# Nanobody swaps against a ribonuclease P protein

The target is the ribonuclease P protein component of an Opitutae bacterium.

Target sequence: MKHASPSLKLANQCFPQDSRLRKSYEFLAVRKNGRSLKTNLFWLQLMKDPESDWPAKIGIIASRRFGGAVARNRAKRRMREVFRRNKSLFPAGASMVVLPRRGMLKASFSSLENHFVDAVEKLSS

Starting nanobody, numbered sequentially along its chain: QVQLQESGGGSVQAGGSLTLSCAASGYTENILIMGWFRQAPGKENEGVAAIIVSSGSTTYADSVKGRFTISRDNAKDTVYLRMNSLKPEDTAIYYCASLNLNDEREGLSSYWGQGTQVTVSS

Every structure and outcome here is computed, and none has been confirmed by experiment.

## Design 1: p.Leu108Arg

Q: Is p.Leu108Arg predicted to bind more strongly than the starting nanobody?

A: No, predicted binding weakens. The binder's CDR3 residue Leu108 rests against target Gln45, Val97 and Leu99, and its backbone hydrogen-bonds to Gln45. With arginine, no reliable complex emerges, perhaps because a charge suits this largely hydrophobic patch poorly. The start remains the working design.

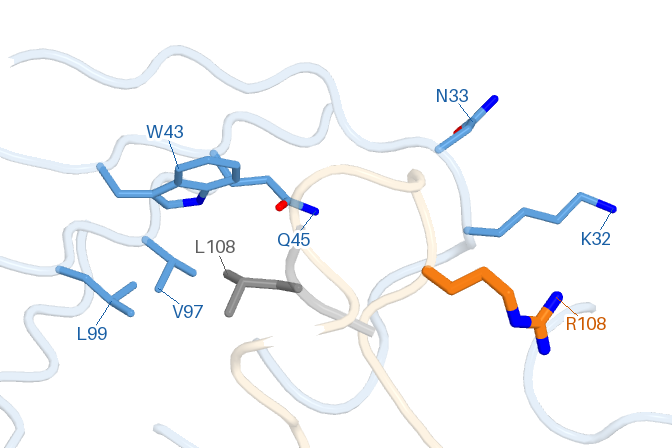
Close-up of p.Leu108Arg near target Gln45, Val97 and Leu99, with the old side chain gray, the new one orange and target residues blue. Each close-up shows one of several predicted models, with close polar atoms joined by dashes; the text counts only contacts that most of the models share.

## Design 2: p.Thr59Arg

Q: Would p.Thr59Arg be a gain or a loss for binding?

A: A predicted loss. In the binder's CDR2, Thr59 lies against target Lys23 and Tyr25. Arginine leaves the placement uncertain, plausibly because it brings bulk and positive charge beside a lysine. Threonine stays.

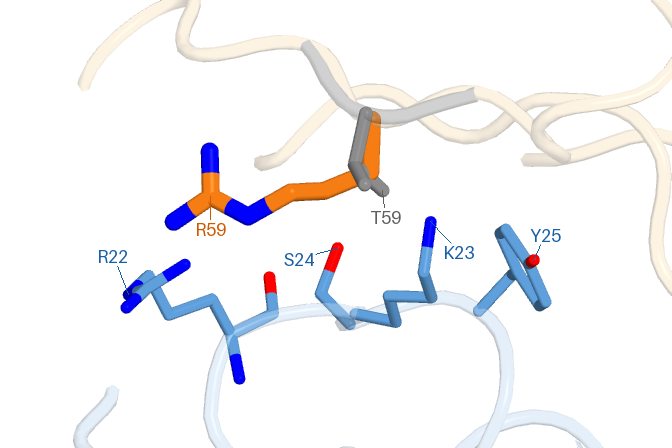
The p.Thr59Arg swap beside target Lys23, Ser24 and Tyr25.

## Design 3: p.Ala97Ile

Q: In which direction does p.Ala97Ile push predicted binding?

A: Downward. The binder's Ala97, at the base of CDR3, only grazes target Leu28. A larger hydrophobic group might improve that contact, yet isoleucine yields no dependable binding mode, suggesting there is little room. Alanine stays.

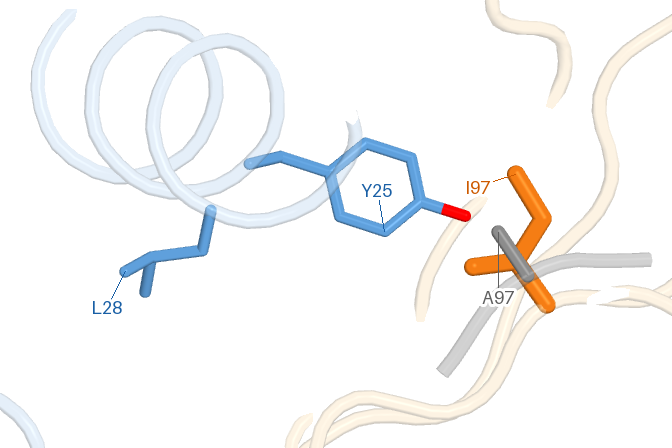
The p.Ala97Ile swap with target Tyr25 and Leu28.

## Design 4: p.Gly35Arg

Q: Would p.Gly35Arg leave binding unaffected?

A: No, binding is expected to drop. The binder's CDR1 residue Gly35 just brushes target Leu28. The arginine variant cannot be placed with confidence, possibly because a long, charged side chain crowds the target's helix. The working design is still the start.

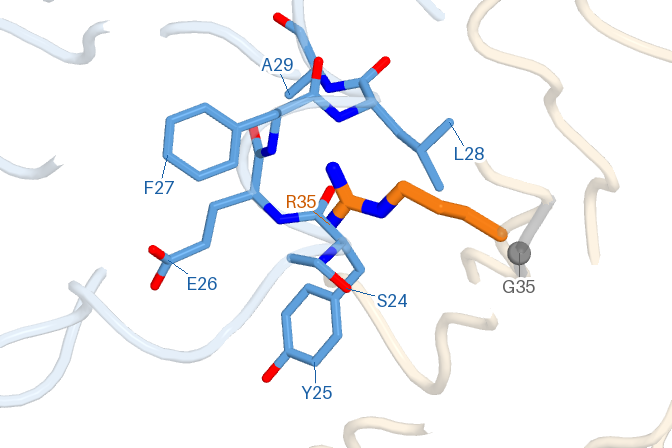
The p.Gly35Arg swap near target Tyr25, Phe27 and Leu28.

## Design 5: p.Ile52Val/p.Ser54Arg

Q: What is your best estimate: does p.Ile52Val/p.Ser54Arg strengthen, weaken or preserve binding?

A: It greatly strengthens it, by this prediction. In the binder's CDR2, Ile52 sits against target Ser24, which the shorter valine hardly reaches. Binder Ser54 hydrogen-bonds to the backbone of target Ala62, whereas arginine lies near target Arg64, a like charge. These local changes do not explain the gain.

The whole nanobody also shifts. Binder Leu99 gains contact with target Leu28 and Arg31, and binder Leu101 with target Ser63. Meanwhile, binder Ile33 leaves target Leu28, and binder Leu108 loses target Val97 and its hydrogen bond to Gln45. The new seating may account for the improvement, though neither swap can be credited alone. Both enter the working design.

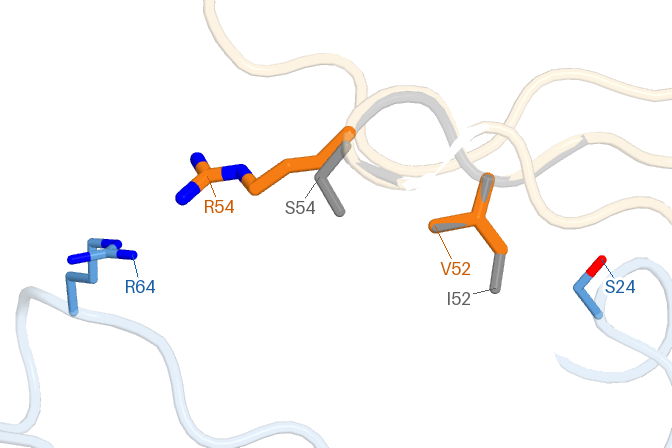
The p.Ile52Val/p.Ser54Arg swaps with target Ser24 and Arg64, with the old binder laid onto the new pose.

## Design 6: p.Ala97Val/p.Ser98Arg

Q: Does p.Ala97Val/p.Ser98Arg do anything to binding at all?

A: Yes, it sharply weakens predicted binding. In the binder's CDR3, Ala97 now presses on target Leu28, while Ser98 skims it. Enlarging both leaves no credible complex. Crowding would fit the earlier isoleucine result, but either swap could be responsible. Neither is kept.

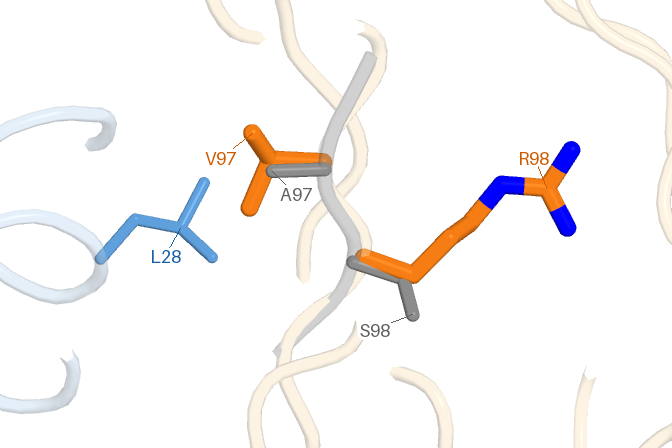
The p.Ala97Val/p.Ser98Arg swaps beside target Leu28.

## Design 7: p.Leu99Met

Q: Does p.Leu99Met bring stronger binding than the working design?

A: No, modelled binding is much weaker. The binder's CDR3 residue Leu99 nestles against target Phe27, Leu28 and Arg31. Methionine is also hydrophobic, yet gives no settled arrangement, so leucine's branched shape may matter. Leucine stays.

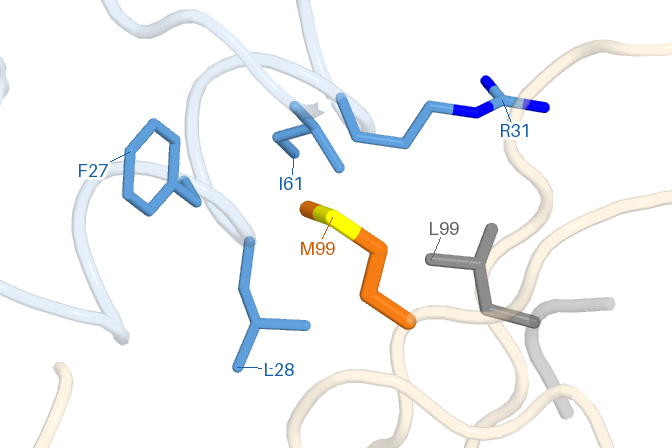
The p.Leu99Met swap among target Phe27, Leu28, Arg31 and Ile61.

## Design 8: p.Ile33Phe

Q: Is p.Ile33Phe a gain or a loss for binding?

A: A large predicted loss. Ile33, in the binder's CDR1, fits against target Ser24 and Phe27. With phenylalanine the docking becomes unreliable, perhaps because a rigid ring is too big for this spot on the helix. Isoleucine stays.

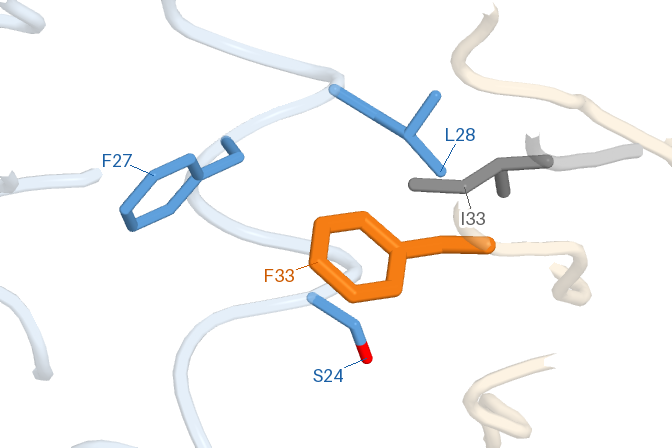
The p.Ile33Phe swap near target Ser24, Phe27 and Leu28.

## Design 9: p.Leu101Tyr/p.Leu108Val

Q: Which way does p.Leu101Tyr/p.Leu108Val move predicted binding?

A: Steeply downward. In the binder's CDR3, Leu101 touches target Ser63. Binder Leu108 covers target Trp43, Ile61 and Leu99, and its backbone hydrogen-bonds to target Arg31. The variant has no trustworthy placement. Tyrosine may be too large or valine too short, and both are dropped.

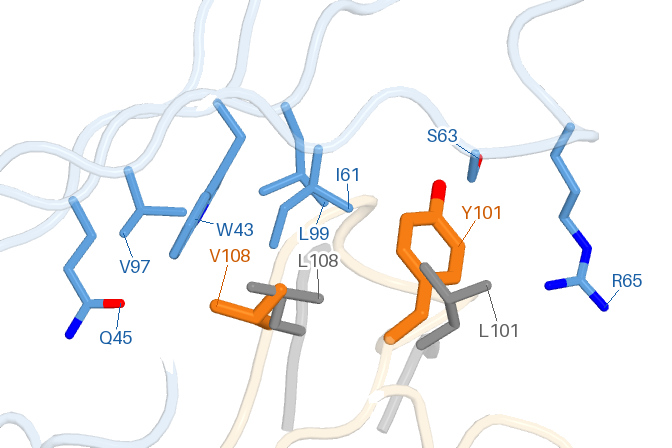
The p.Leu101Tyr/p.Leu108Val swaps with target Trp43, Ile61, Ser63 and Leu99.

## Design 10: p.Glu106Arg/p.Ser110Ala

Q: Is it true that p.Glu106Arg/p.Ser110Ala leaves binding unaffected?

A: No, computed binding falls a long way. The binder's CDR3 residue Glu106 forms a salt bridge with target Arg101, and binder Ser110 leans on target Arg31. No convincing complex remains. Reversing the charge could turn attraction into repulsion, although losing serine's hydroxyl may contribute. Neither swap is kept.

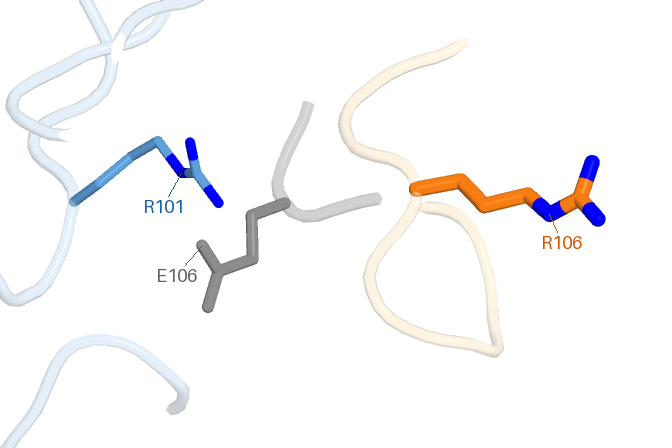
The p.Glu106Arg swap beside target Arg101.

## Design 11: p.Gly35Arg/p.Asp103Pro

Q: Would you estimate that p.Gly35Arg/p.Asp103Pro strengthens, weakens or preserves binding?

A: It weakens it greatly, by this prediction. Binder Gly35 still grazes target Leu28, while Asp103 in CDR3 rests on target Arg65 and forms a salt bridge with it. The variant's position is unresolved. Proline removes a charge and constrains the loop, but p.Gly35Arg already lowered the prediction for the starting nanobody, so proline's share is unclear. Both are discarded.

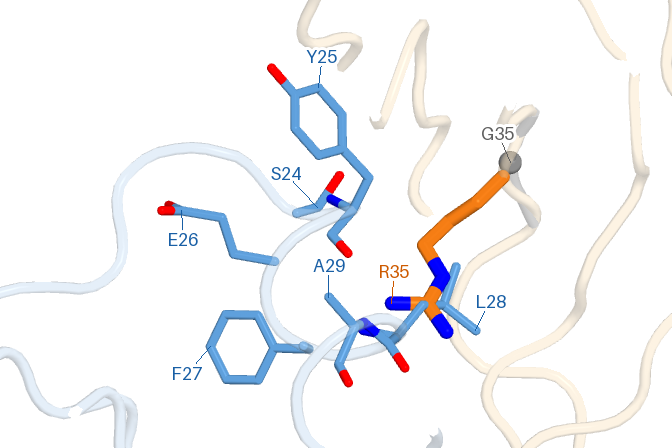
The p.Gly35Arg swap against target residues Ser24 through Ala29.

## Design 12: p.Thr59Gln/p.Asp103Tyr

Q: Does p.Thr59Gln/p.Asp103Tyr have any effect on binding?

A: Yes, predicted binding is far weaker. Binder Thr59 contacts target Lys23 and hydrogen-bonds to both the backbone and side chain of target Ser24. Glutamine may overshoot these partners, while tyrosine cannot reproduce binder Asp103's salt bridge to target Arg65. Either could explain why no clear binding mode appears, and neither is kept.

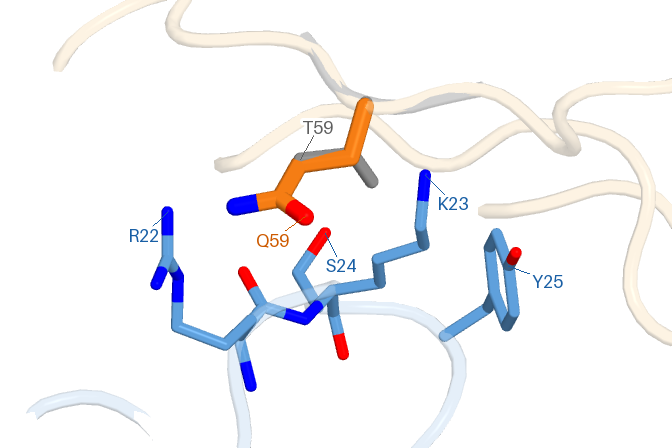
The p.Thr59Gln swap near target Lys23, Ser24 and Tyr25.

## Design 13: p.Asp103Gly

Q: Does p.Asp103Gly bind more strongly than the working design?

A: No, binding is predicted to weaken severely. This swap isolates binder position 103, removing the side chain that pairs with target Arg65, and the complex becomes uncertain. The salt bridge probably matters, though glycine may also loosen CDR3. Aspartate stays.

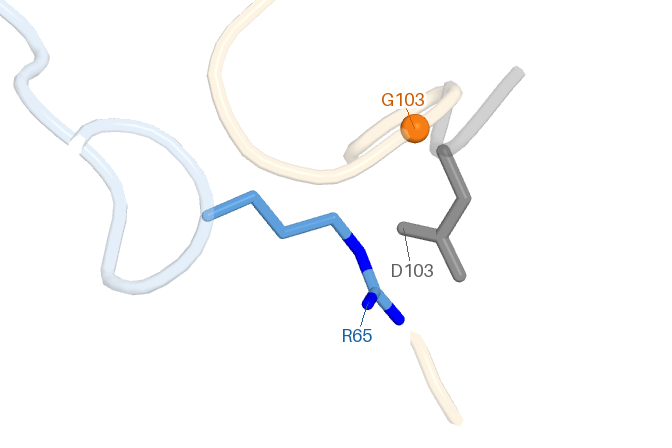
The p.Asp103Gly swap beside target Arg65.

## Design 14: p.Gly107Phe

Q: Would p.Gly107Phe be a gain or a loss for binding?

A: A predicted gain. The binder's CDR3 residue Gly107 scarcely reaches target Trp43 and Leu99. Phenylalanine settles against Trp43, and covering that aromatic surface plausibly drives the improvement.

Nearby contacts adjust too. Binder Leu101 now meets target Leu99, and binder Glu106 lies against target Arg101. Binder Leu99 loses target Phe27, and binder Leu108 loses target Leu99. The swap joins the working design.

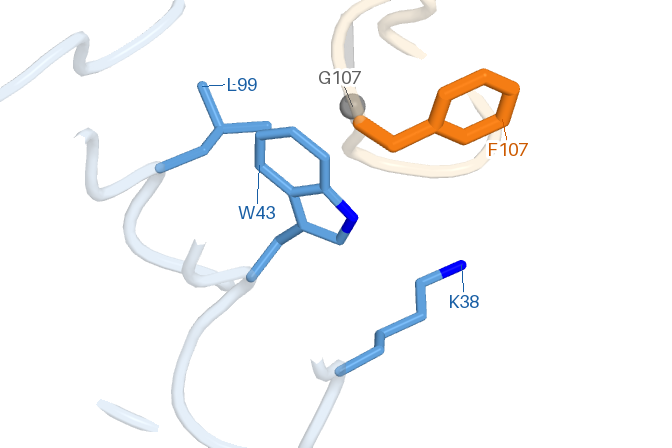
The p.Gly107Phe swap with target Lys38, Trp43 and Leu99.

## Design 15: p.Asp103Glu/p.Leu108Gln

Q: In which direction does p.Asp103Glu/p.Leu108Gln push binding?

A: Far downward, in the prediction. Glutamate keeps the charge that binder Asp103 offers target Arg65, but lengthens its reach. Glutamine puts a polar group where binder Leu108 covers target Trp43 and Ile61. Either change might be why no dependable complex forms, and both are dropped.

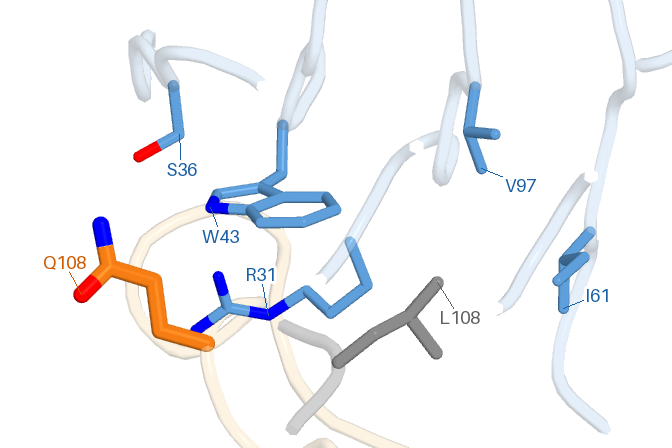
The p.Leu108Gln swap near target Arg31, Trp43 and Ile61.

## Design 16: p.Leu101Tyr/p.Leu108Ile

Q: Would p.Leu101Tyr/p.Leu108Ile leave binding as it is?

A: No, a large drop is predicted. Binder Leu101 contacts target Ser63 and Leu99, and binder Leu108 contacts target Trp43 and Ile61. Isoleucine preserves leucine's size but moves its branch, and the placement is again doubtful. Tyrosine is shared with design 9, making it a suspect, but it is never tried alone. Both leucines stay.

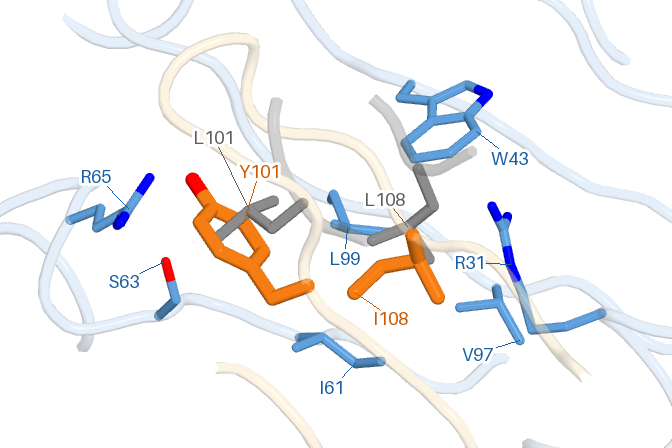
The p.Leu101Tyr/p.Leu108Ile swaps among target Trp43, Ile61, Ser63 and Leu99.

## Design 17: p.Glu106Leu/p.Leu108Ile

Q: By your best estimate, does p.Glu106Leu/p.Leu108Ile strengthen, weaken or preserve binding?

A: It markedly weakens predicted binding. Leucine removes the charge pairing binder Glu106 with target Arg101, while isoleucine reshapes the side chain facing target Trp43 and Ile61. No reliable pose results, and the two effects cannot be separated. Neither swap is kept.

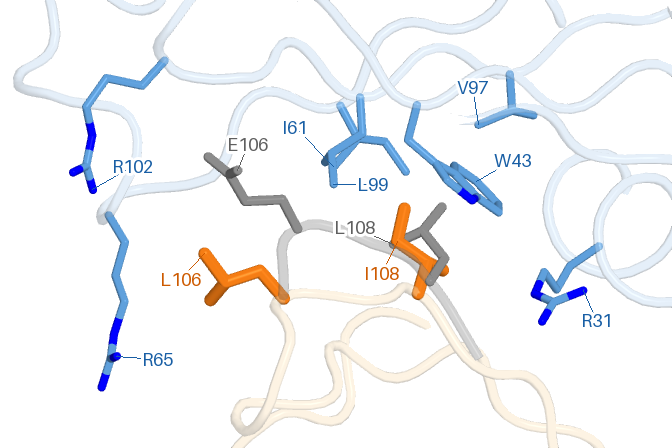
The p.Glu106Leu/p.Leu108Ile swaps with target Trp43, Ile61, Arg65 and Arg102.

## What this target wants

The best overall is design 14, carrying p.Ile52Val/p.Ser54Arg/p.Gly107Phe. Its modelled interface is confident, and its predicted binding is far better than the start's.

Final nanobody: QVQLQESGGGSVQAGGSLTLSCAASGYTENILIMGWFRQAPGKENEGVAAIVVRSGSTTYADSVKGRFTISRDNAKDTVYLRMNSLKPEDTAIYYCASLNLNDEREFLSSYWGQGTQVTVSS

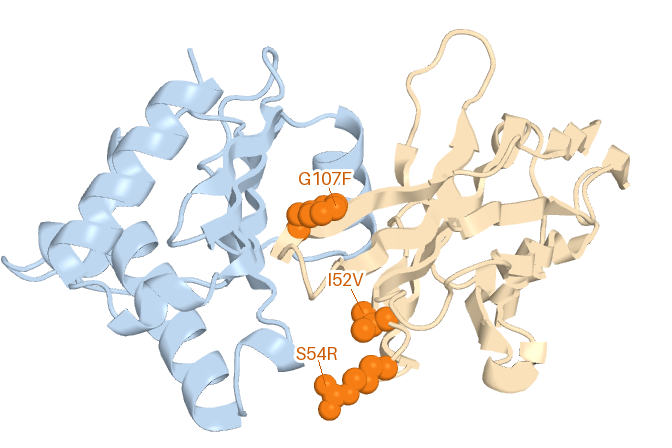
The final complex, with the target pale blue, the binder pale orange and side chains that differ from the start as orange spheres.

The predictions favor closely fitted hydrophobic side chains against the target's helix from Ser24 to Arg31: binder Ile33, a small Ala97 and Leu99, with glycine kept at 35. On the target's strands, they favor an aromatic ring at binder 107 against Trp43, with binder Leu108 on Trp43 and Ile61 and binder Leu101 on target Leu99.

They also favor acidic partners for the target's positive charges: binder Asp62 for Lys23, Asp103 for Arg65 and Glu106 for Arg101. Of these, only Asp103 is probed alone. Binder Thr59 supplies short-range hydrogen bonds to target Ser24, while binder Val52 and Arg54 are supported only as a pair.

The predictions argue against arginine at binder 35, 59 or 108, extra bulk at 33 or 97, and removing the acidic side chain at 103. Even a mild swap such as p.Leu99Met is disfavored, suggesting that shape matters here as well as chemical class.